# Nanobody design against a DUF1659 domain-containing protein

The target was a DUF1659 domain-containing protein from Desulfitobacteriaceae.

Target sequence: MSIIAEALNSALIAIYQSGSTPAGSPVTRQKSLSYVRADASEEALYDVAQALFSLSQHPLQDVQLKRNFRLIEE

Starting nanobody (numbered sequentially, not by an antibody scheme): QVQLVESGGGLVQPGGSLRLSCAASGFTLSDYFMTWVRQAPGKGPEWIAVINEDANPYRTDSTKGRFTISRDNAKNTLYLQMTSLKPEDTALYYCAKTDDDDEPDAYRGPGTQVTVSS

Co-folded model of the target and the binder:
């Protein structure tokens, strides 16, 4: 008996500064690209996020990758 | 209300070309990252191209440069130009608006079927 992981949805998440509060604290927001291929490299996805924000007036603060799996018995 | 409606799919021979359209209503396309996603029978969805607010496109290597995302802001319409089509490109193709702000909400259209067969 073995348990295997079946890949589900993955998402590339870019967190950026959208502004500041009146007190000067940063306000962040996120954009999410769903259905990232399971075999896409982290370096390639990071480069995509950087390129998508390269000319934006909103600074990119963080890049996250969410991977989801279903565990199934064989 | 947000709507995305894809069109332009159909049956095409290998080596052929198609241009898919995604008409958007209820929001301004250029305010969001927009994506094309495909799902082949029995397979999970696959992200294939994205375009940012400034119309800079990015695509995965899986299509080997054969597909180009673009948009027309005056028509509020997203496009996918597909060339050198192969049987493995057979799938349901749909566009999606990315999540934004603190509401990680993704809208997609119902899709348009592309079938590549001799």

All structures and binding outcomes here were computed predictions, with no experimental measurements behind them.

## Round 1: Val50Ser

Val50, in the binder's CDR2, was changed to serine. The starting design, which served as the first reference, could not be placed reliably on the target, so the valine had no assignable contacts. The predicted effect was unfavorable for binding.

The variant could not be placed either. Serine is smaller and more polar than valine, so the position may have needed a nonpolar side chain.

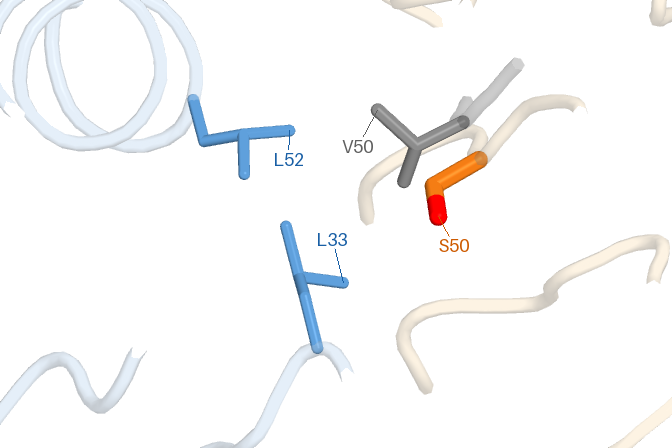
Val50Ser with target Leu33 and Leu52, showing the old side chain in gray, the new one in orange and target residues in blue. Here and below, any dashes link polar atoms that lie close in one sampled model; the discussion ignores those that don't recur across predictions.

## Round 2: Phe33Gly

Phe33 in the binder's CDR1, whose partners were likewise unknown, was cut back to glycine. According to the model, Phe33Gly likely diminished binding.

No dependable binding mode emerged. Glycine removes the whole aromatic side chain and loosens the backbone, and either change could have been the cost.

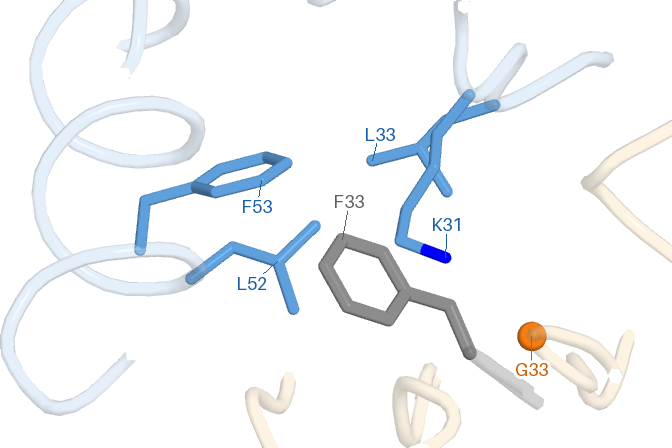
Phe33Gly with target Lys31, Leu33, Leu52 and Phe53.

## Round 3: Asn56Gln

The binder's Asn56, a CDR2 residue with no defined contacts in the reference, became glutamine. Predicted binding stayed about where it was.

Gln56 lay against target Leu55, but lengthening the side chain while keeping its polar amide apparently offered little. The starting design remained the reference.

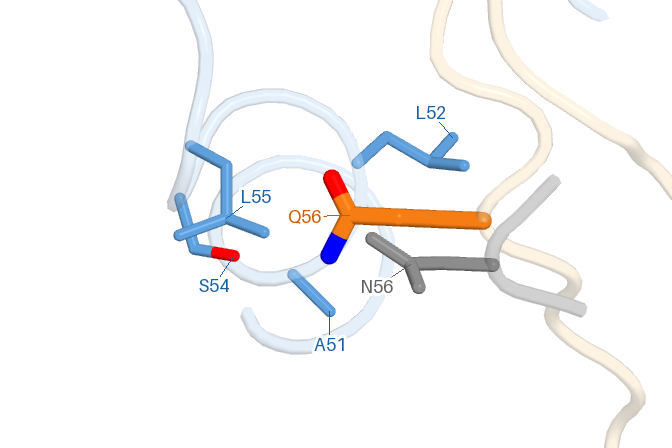
Asn56Gln with target Ala51, Leu52, Ser54 and Leu55.

## Round 4: Asn52Ser and Tyr58Arg

Two mutations were made together in the binder's CDR2, Asn52Ser and Tyr58Arg. Neither original residue had an established partner. In the model, this variant looked like a better binder than the reference.

Arg58 rested against Val48, Ala51 and Leu52 on a target helix, while the binder's Ser52 just grazed target Leu52. Arginine's long aliphatic stem may have covered this nonpolar patch while its charged tip stayed solvated, and the small serine may have made room. Neither mutation was tested alone, so the credit could not be divided. Both were carried forward in the new reference.

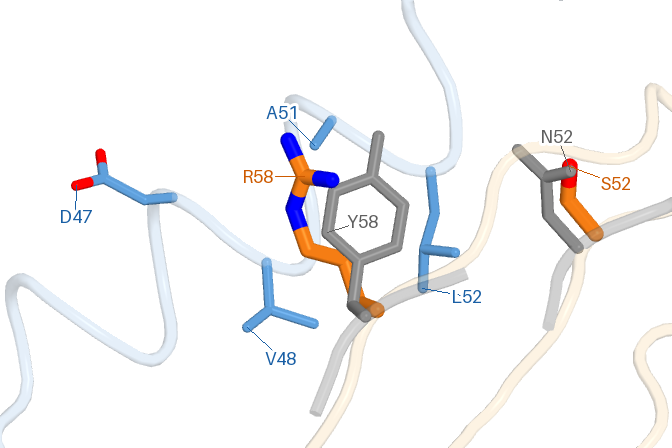
Asn52Ser and Tyr58Arg with target Asp47, Val48, Ala51 and Leu52.

## Round 5: Arg58Ile

Isoleucine replaced the binder's Arg58, which had contacted target Val48, Ala51 and Leu52. The computed effect on binding was unfavorable.

The nanobody no longer had a well-defined position on the target. Although the patch was nonpolar, hydrophobicity alone seemed insufficient, perhaps because isoleucine lacks arginine's reach and charge.

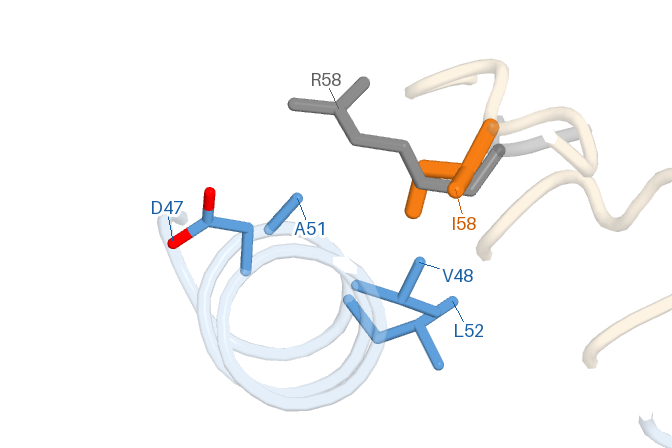
Arg58Ile with target Asp47, Val48, Ala51 and Leu52.

## Round 6: Phe33Tyr

In the reference, the binder's Phe33 sat against target Lys31, Leu52 and Phe53. Mutation to tyrosine added a hydroxyl to its ring. The model indicated that this likely weakened binding.

The variant's placement was too uncertain to assign contacts. One plausible reason was that a hydroxyl near the target's leucine and phenylalanine would have to shed water without gaining a hydrogen-bond partner.

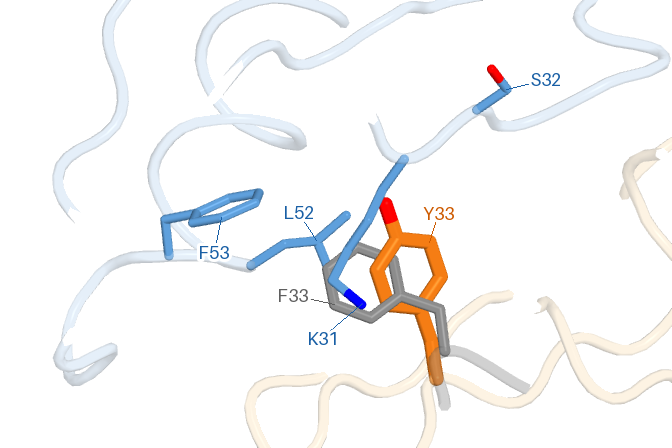
Phe33Tyr with target Lys31, Ser32, Leu52 and Phe53.

## Round 7: Val50His

The binder's Val50, which touched target Leu33 and Leu52 in the reference, was changed to histidine. Predicted binding went down sharply.

The model found no reliable arrangement for the complex. Histidine was probably too bulky and polar for a space beside these leucines. Together with the serine result in round 1, this suggested a need for a compact hydrophobic residue.

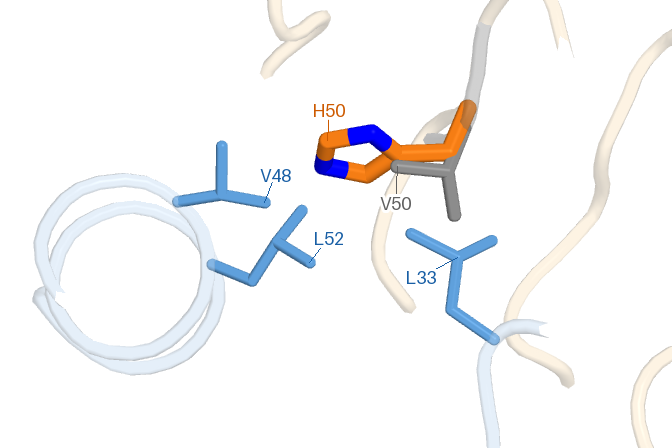
Val50His, with the variant laid onto the earlier design's pose, beside target Leu33, Val48 and Leu52.

## Round 8: Arg58Leu

Leucine was tried in place of the binder's Arg58, opposite target Val48, Ala51 and Leu52. The modelled variant looked like a worse binder than the reference.

It also lacked a settled binding mode. Leucine branches farther from the backbone than isoleucine yet also fell short, which pointed to length or charge as more important than the site of branching.

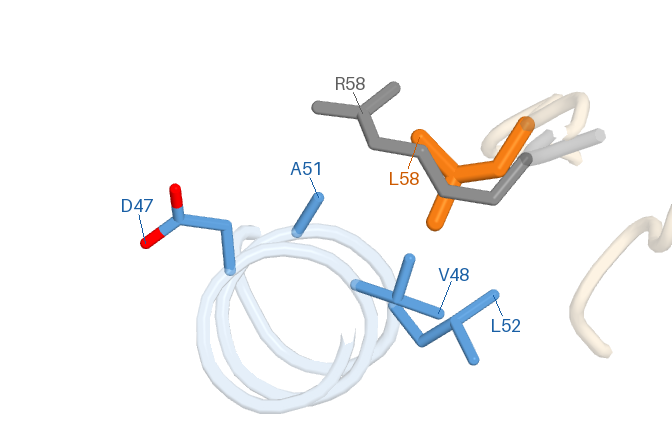
Arg58Leu with target Asp47, Val48, Ala51 and Leu52.

## Round 9: Asp101Gln

Asp101, in the binder's CDR3, formed a salt bridge with target Arg29 and was mutated to uncharged glutamine. The predicted effect was neutral for binding.

Gln101 lost the salt bridge and only brushed target Gln30. The ion pair may have been worth little, as is common when water competes for both charges. The mutation was not kept.

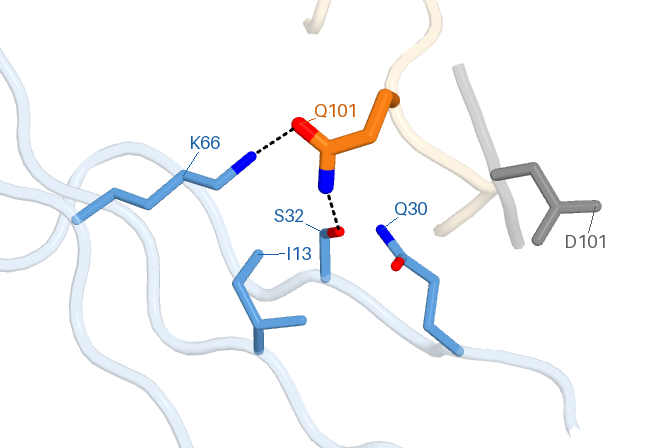
Asp101Gln, with the old binder laid onto the new pose, beside target Ile13, Gln30, Ser32 and Lys66.

## Round 10: Arg58Asp

The binder's Arg58, still lying over target Val48, Ala51 and Leu52, became aspartate, a shorter residue of opposite charge. By the model's account, this likely diminished binding.

No trustworthy complex was obtained. A short carboxylate would be expected to cover a nonpolar patch poorly, and like isoleucine and leucine it gave up both length and positive charge.

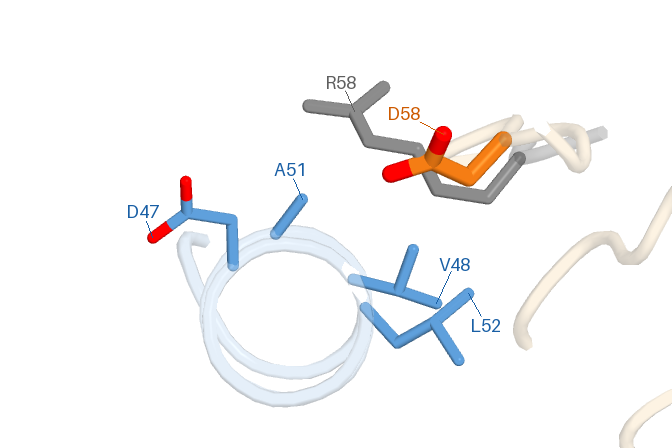
Arg58Asp with target Asp47, Val48, Ala51 and Leu52.

## Round 11: Asp101Asn

The binder's Asp101, the salt-bridge partner of target Arg29, was changed to asparagine, which has a similar shape but no charge. Computed binding was essentially unchanged.

Asn101 leaned on target Arg29, and its backbone hydrogen-bonded to the backbone of target Gln30. Such a bond needs no particular side chain, and as in round 9 the charge appeared dispensable. The reference kept its aspartate.

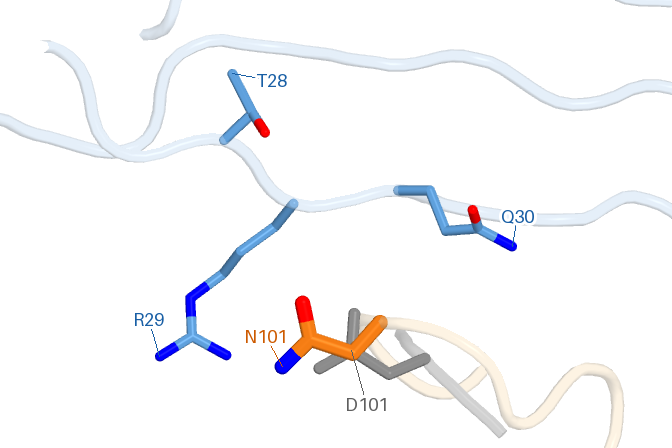
Asp101Asn with target Thr28, Arg29 and Gln30.

## Round 12: Phe33Trp

Tryptophan replaced the binder's Phe33, which had contacted target Lys31, Leu52 and Phe53. In the prediction, the Phe33Trp variant looked like a better binder than the reference.

Trp33 kept the same partners, and Pro104 in the binder's CDR3 gained a contact with target Ser34. The larger ring system probably filled the site more fully, adding mostly nonpolar surface where tyrosine had added a hydroxyl. The CDR3 contact may also have helped. This variant became the reference.

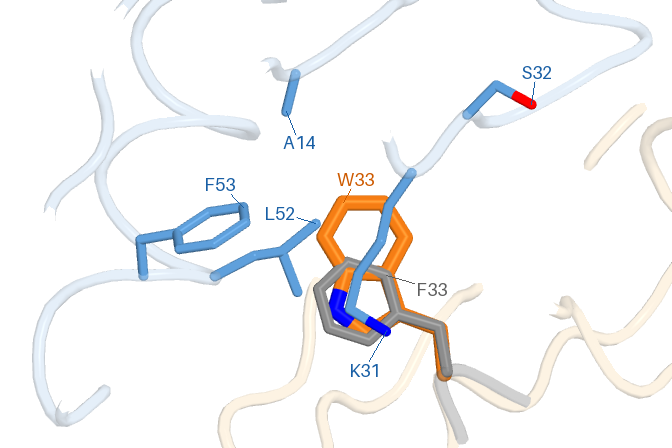
Phe33Trp with target Ala14, Lys31, Ser32, Leu52 and Phe53.

## Round 13: Asn56Ile

The binder's Asn56 made hydrogen bonds to target Ser54 and the backbone of target Ala51, and also touched target Leu55. It was mutated to isoleucine. The predicted effect was strongly favorable for binding.

Ile56 gave up the hydrogen bonds and nestled against target Ala51 and Leu55. Burying nonpolar surface here was probably worth more than bonds that an amide could also make with water. That fitted round 3, where the still-polar glutamine had made little difference. Asn56Ile was carried forward into the reference.

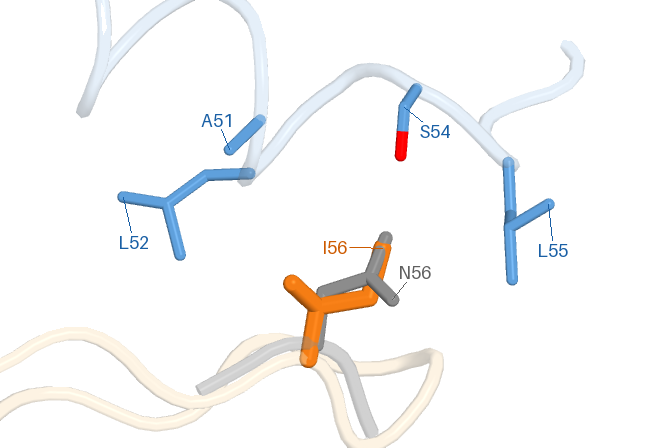
Asn56Ile with target Ala51, Leu52, Ser54 and Leu55.

## Round 14: Asp54Gly

Asp54, in the binder's CDR2, lay against target Leu55 and was reduced to glycine. From what the model said, this likely diminished binding a great deal.

Gly54 retained only a glancing contact with that leucine. The lost packing may have accounted for part of the drop, and glycine may also have loosened the loop that carried the binder's Ile56 and Arg58.

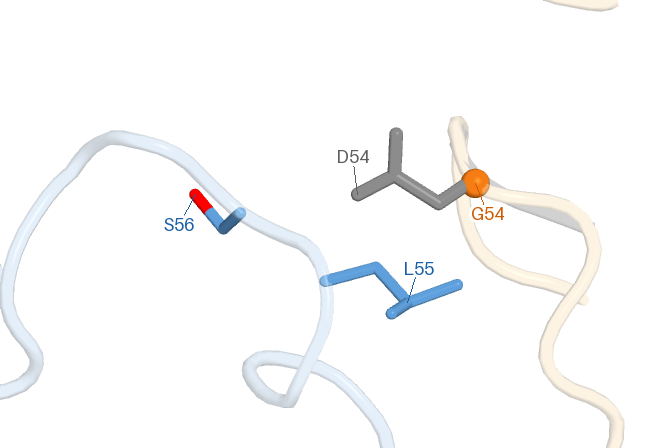
Asp54Gly with target Leu55 and Ser56.

## Round 15: Arg58Ile and Thr98Ser

This round combined Arg58Ile in the binder's CDR2 with Thr98Ser in its CDR3. In the reference, Arg58 contacted target Val48 and Ala51, while Thr98 only skimmed target Ser32. With both mutations, predicted binding fell steeply.

Ile58 touched target Val48, Ala51 and Leu52, and Ser98 kept the faint contact with target Ser32. Elsewhere, binder Ser52 lost its contact with target Leu52, as did binder Ser62 with target Arg37, hinting that the nanobody sat differently. Round 5 made isoleucine the likelier cause, but a contribution from Thr98Ser could not be excluded.

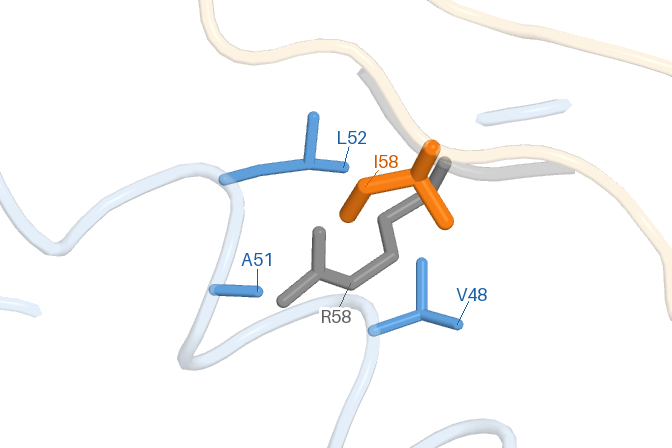
Arg58Ile with target Val48, Ala51 and Leu52.

## Round 16: Trp33Met

The binder's Trp33, by now in contact with target Lys31, Ser32, Leu52 and Phe53, was changed to methionine. The modelled variant looked like a far worse binder than the reference.

Its position on the target could not be resolved. Methionine is hydrophobic but slim and flexible, so the site seemed to need the broad, rigid face of an aromatic ring.

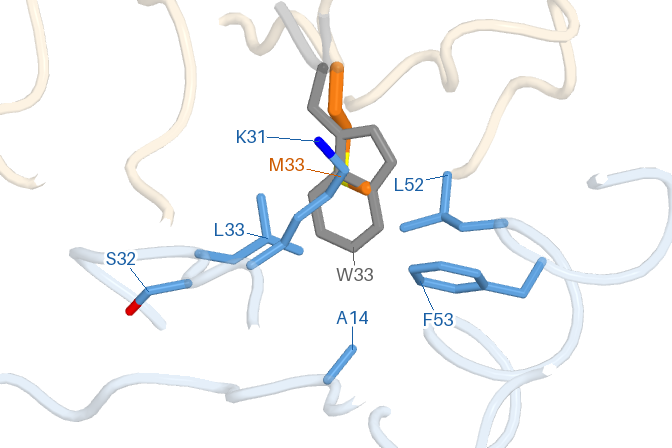
Trp33Met with target Ala14, Lys31, Ser32, Leu33, Leu52 and Phe53.

## Round 17: Asp99Asn

Asp99, in the binder's CDR3, had no consistent contact with the target and was mutated to asparagine. The computed effect on binding was neutral.

Asn99 came lightly into contact with target Gln30 and Lys31. The position was probably too peripheral for its charge to matter, and the mutation was not kept.

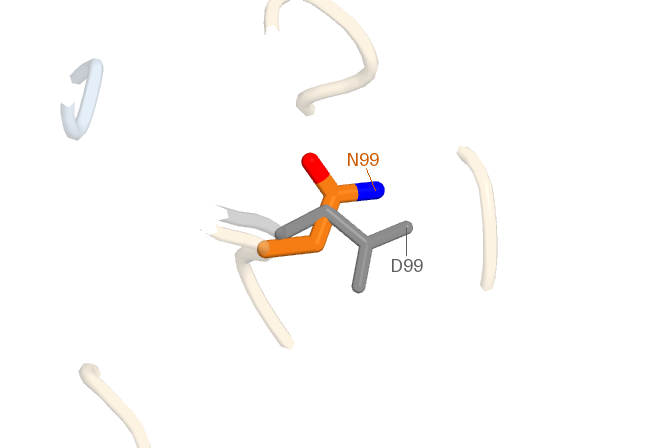
Asp99Asn, with no target residue close enough to be drawn.

## The final design

The best design was the reference established in round 13, carrying Phe33Trp, Asn52Ser, Asn56Ile and Tyr58Arg. It was predicted to bind far better than the starting nanobody, although its interface was modelled with only moderate confidence.

Final sequence: QVQLVESGGGLVQPGGSLRLSCAASGFTLSDYWMTWVRQAPGKGPEWIAVISEDAIPRRTDSTKGRFTISRDNAKNTLYLQMTSLKPEDTALYYCAKTDDDDEPDAYRGPGTQVTVSS

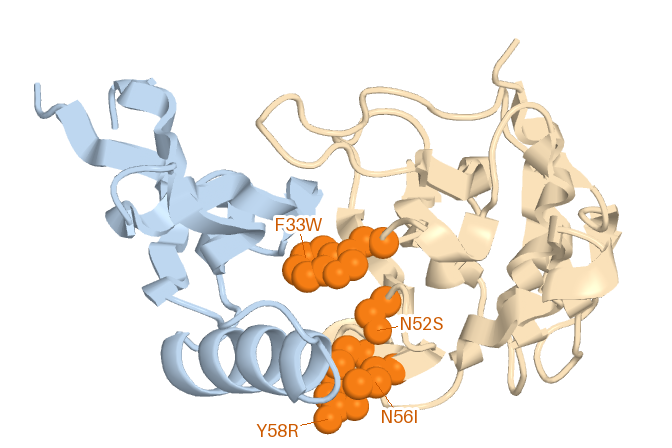
The whole final complex, with the target in pale blue, the binder in pale orange and the side chains that differ from the start as orange spheres.

## What the target wanted from a binder

The predictions favored nonpolar coverage of the target's surface from Val48 to Leu55 and of nearby Leu33, supplied largely by CDR1 and CDR2. Binder position 33 did best with a large aromatic residue, tryptophan ahead of phenylalanine. Position 50 suited compact valine, and position 56 preferred isoleucine to asparagine. Position 58 favored arginine, introduced alongside Ser52, though the contacts did not establish whether its length or its charge mattered more.

Charge seemed optional at binder positions 99 and 101. Other modelled contacts went untested, including salt bridges from binder Glu53 to target Lys31 and from binder Asp100 to target Arg29 and Lys31. The same was true of the framework, where binder Val37, Pro45 and Trp47 met target Tyr35, and binder Glu46 paired with target Arg37.

On the binder, the predictions argued against glycine, tyrosine or methionine at 33, polar serine or histidine at 50, glycine in place of Asp54, and isoleucine, leucine or aspartate at 58. They favored added hydrophobic surface only where the side chain's shape and reach also appeared to suit the site.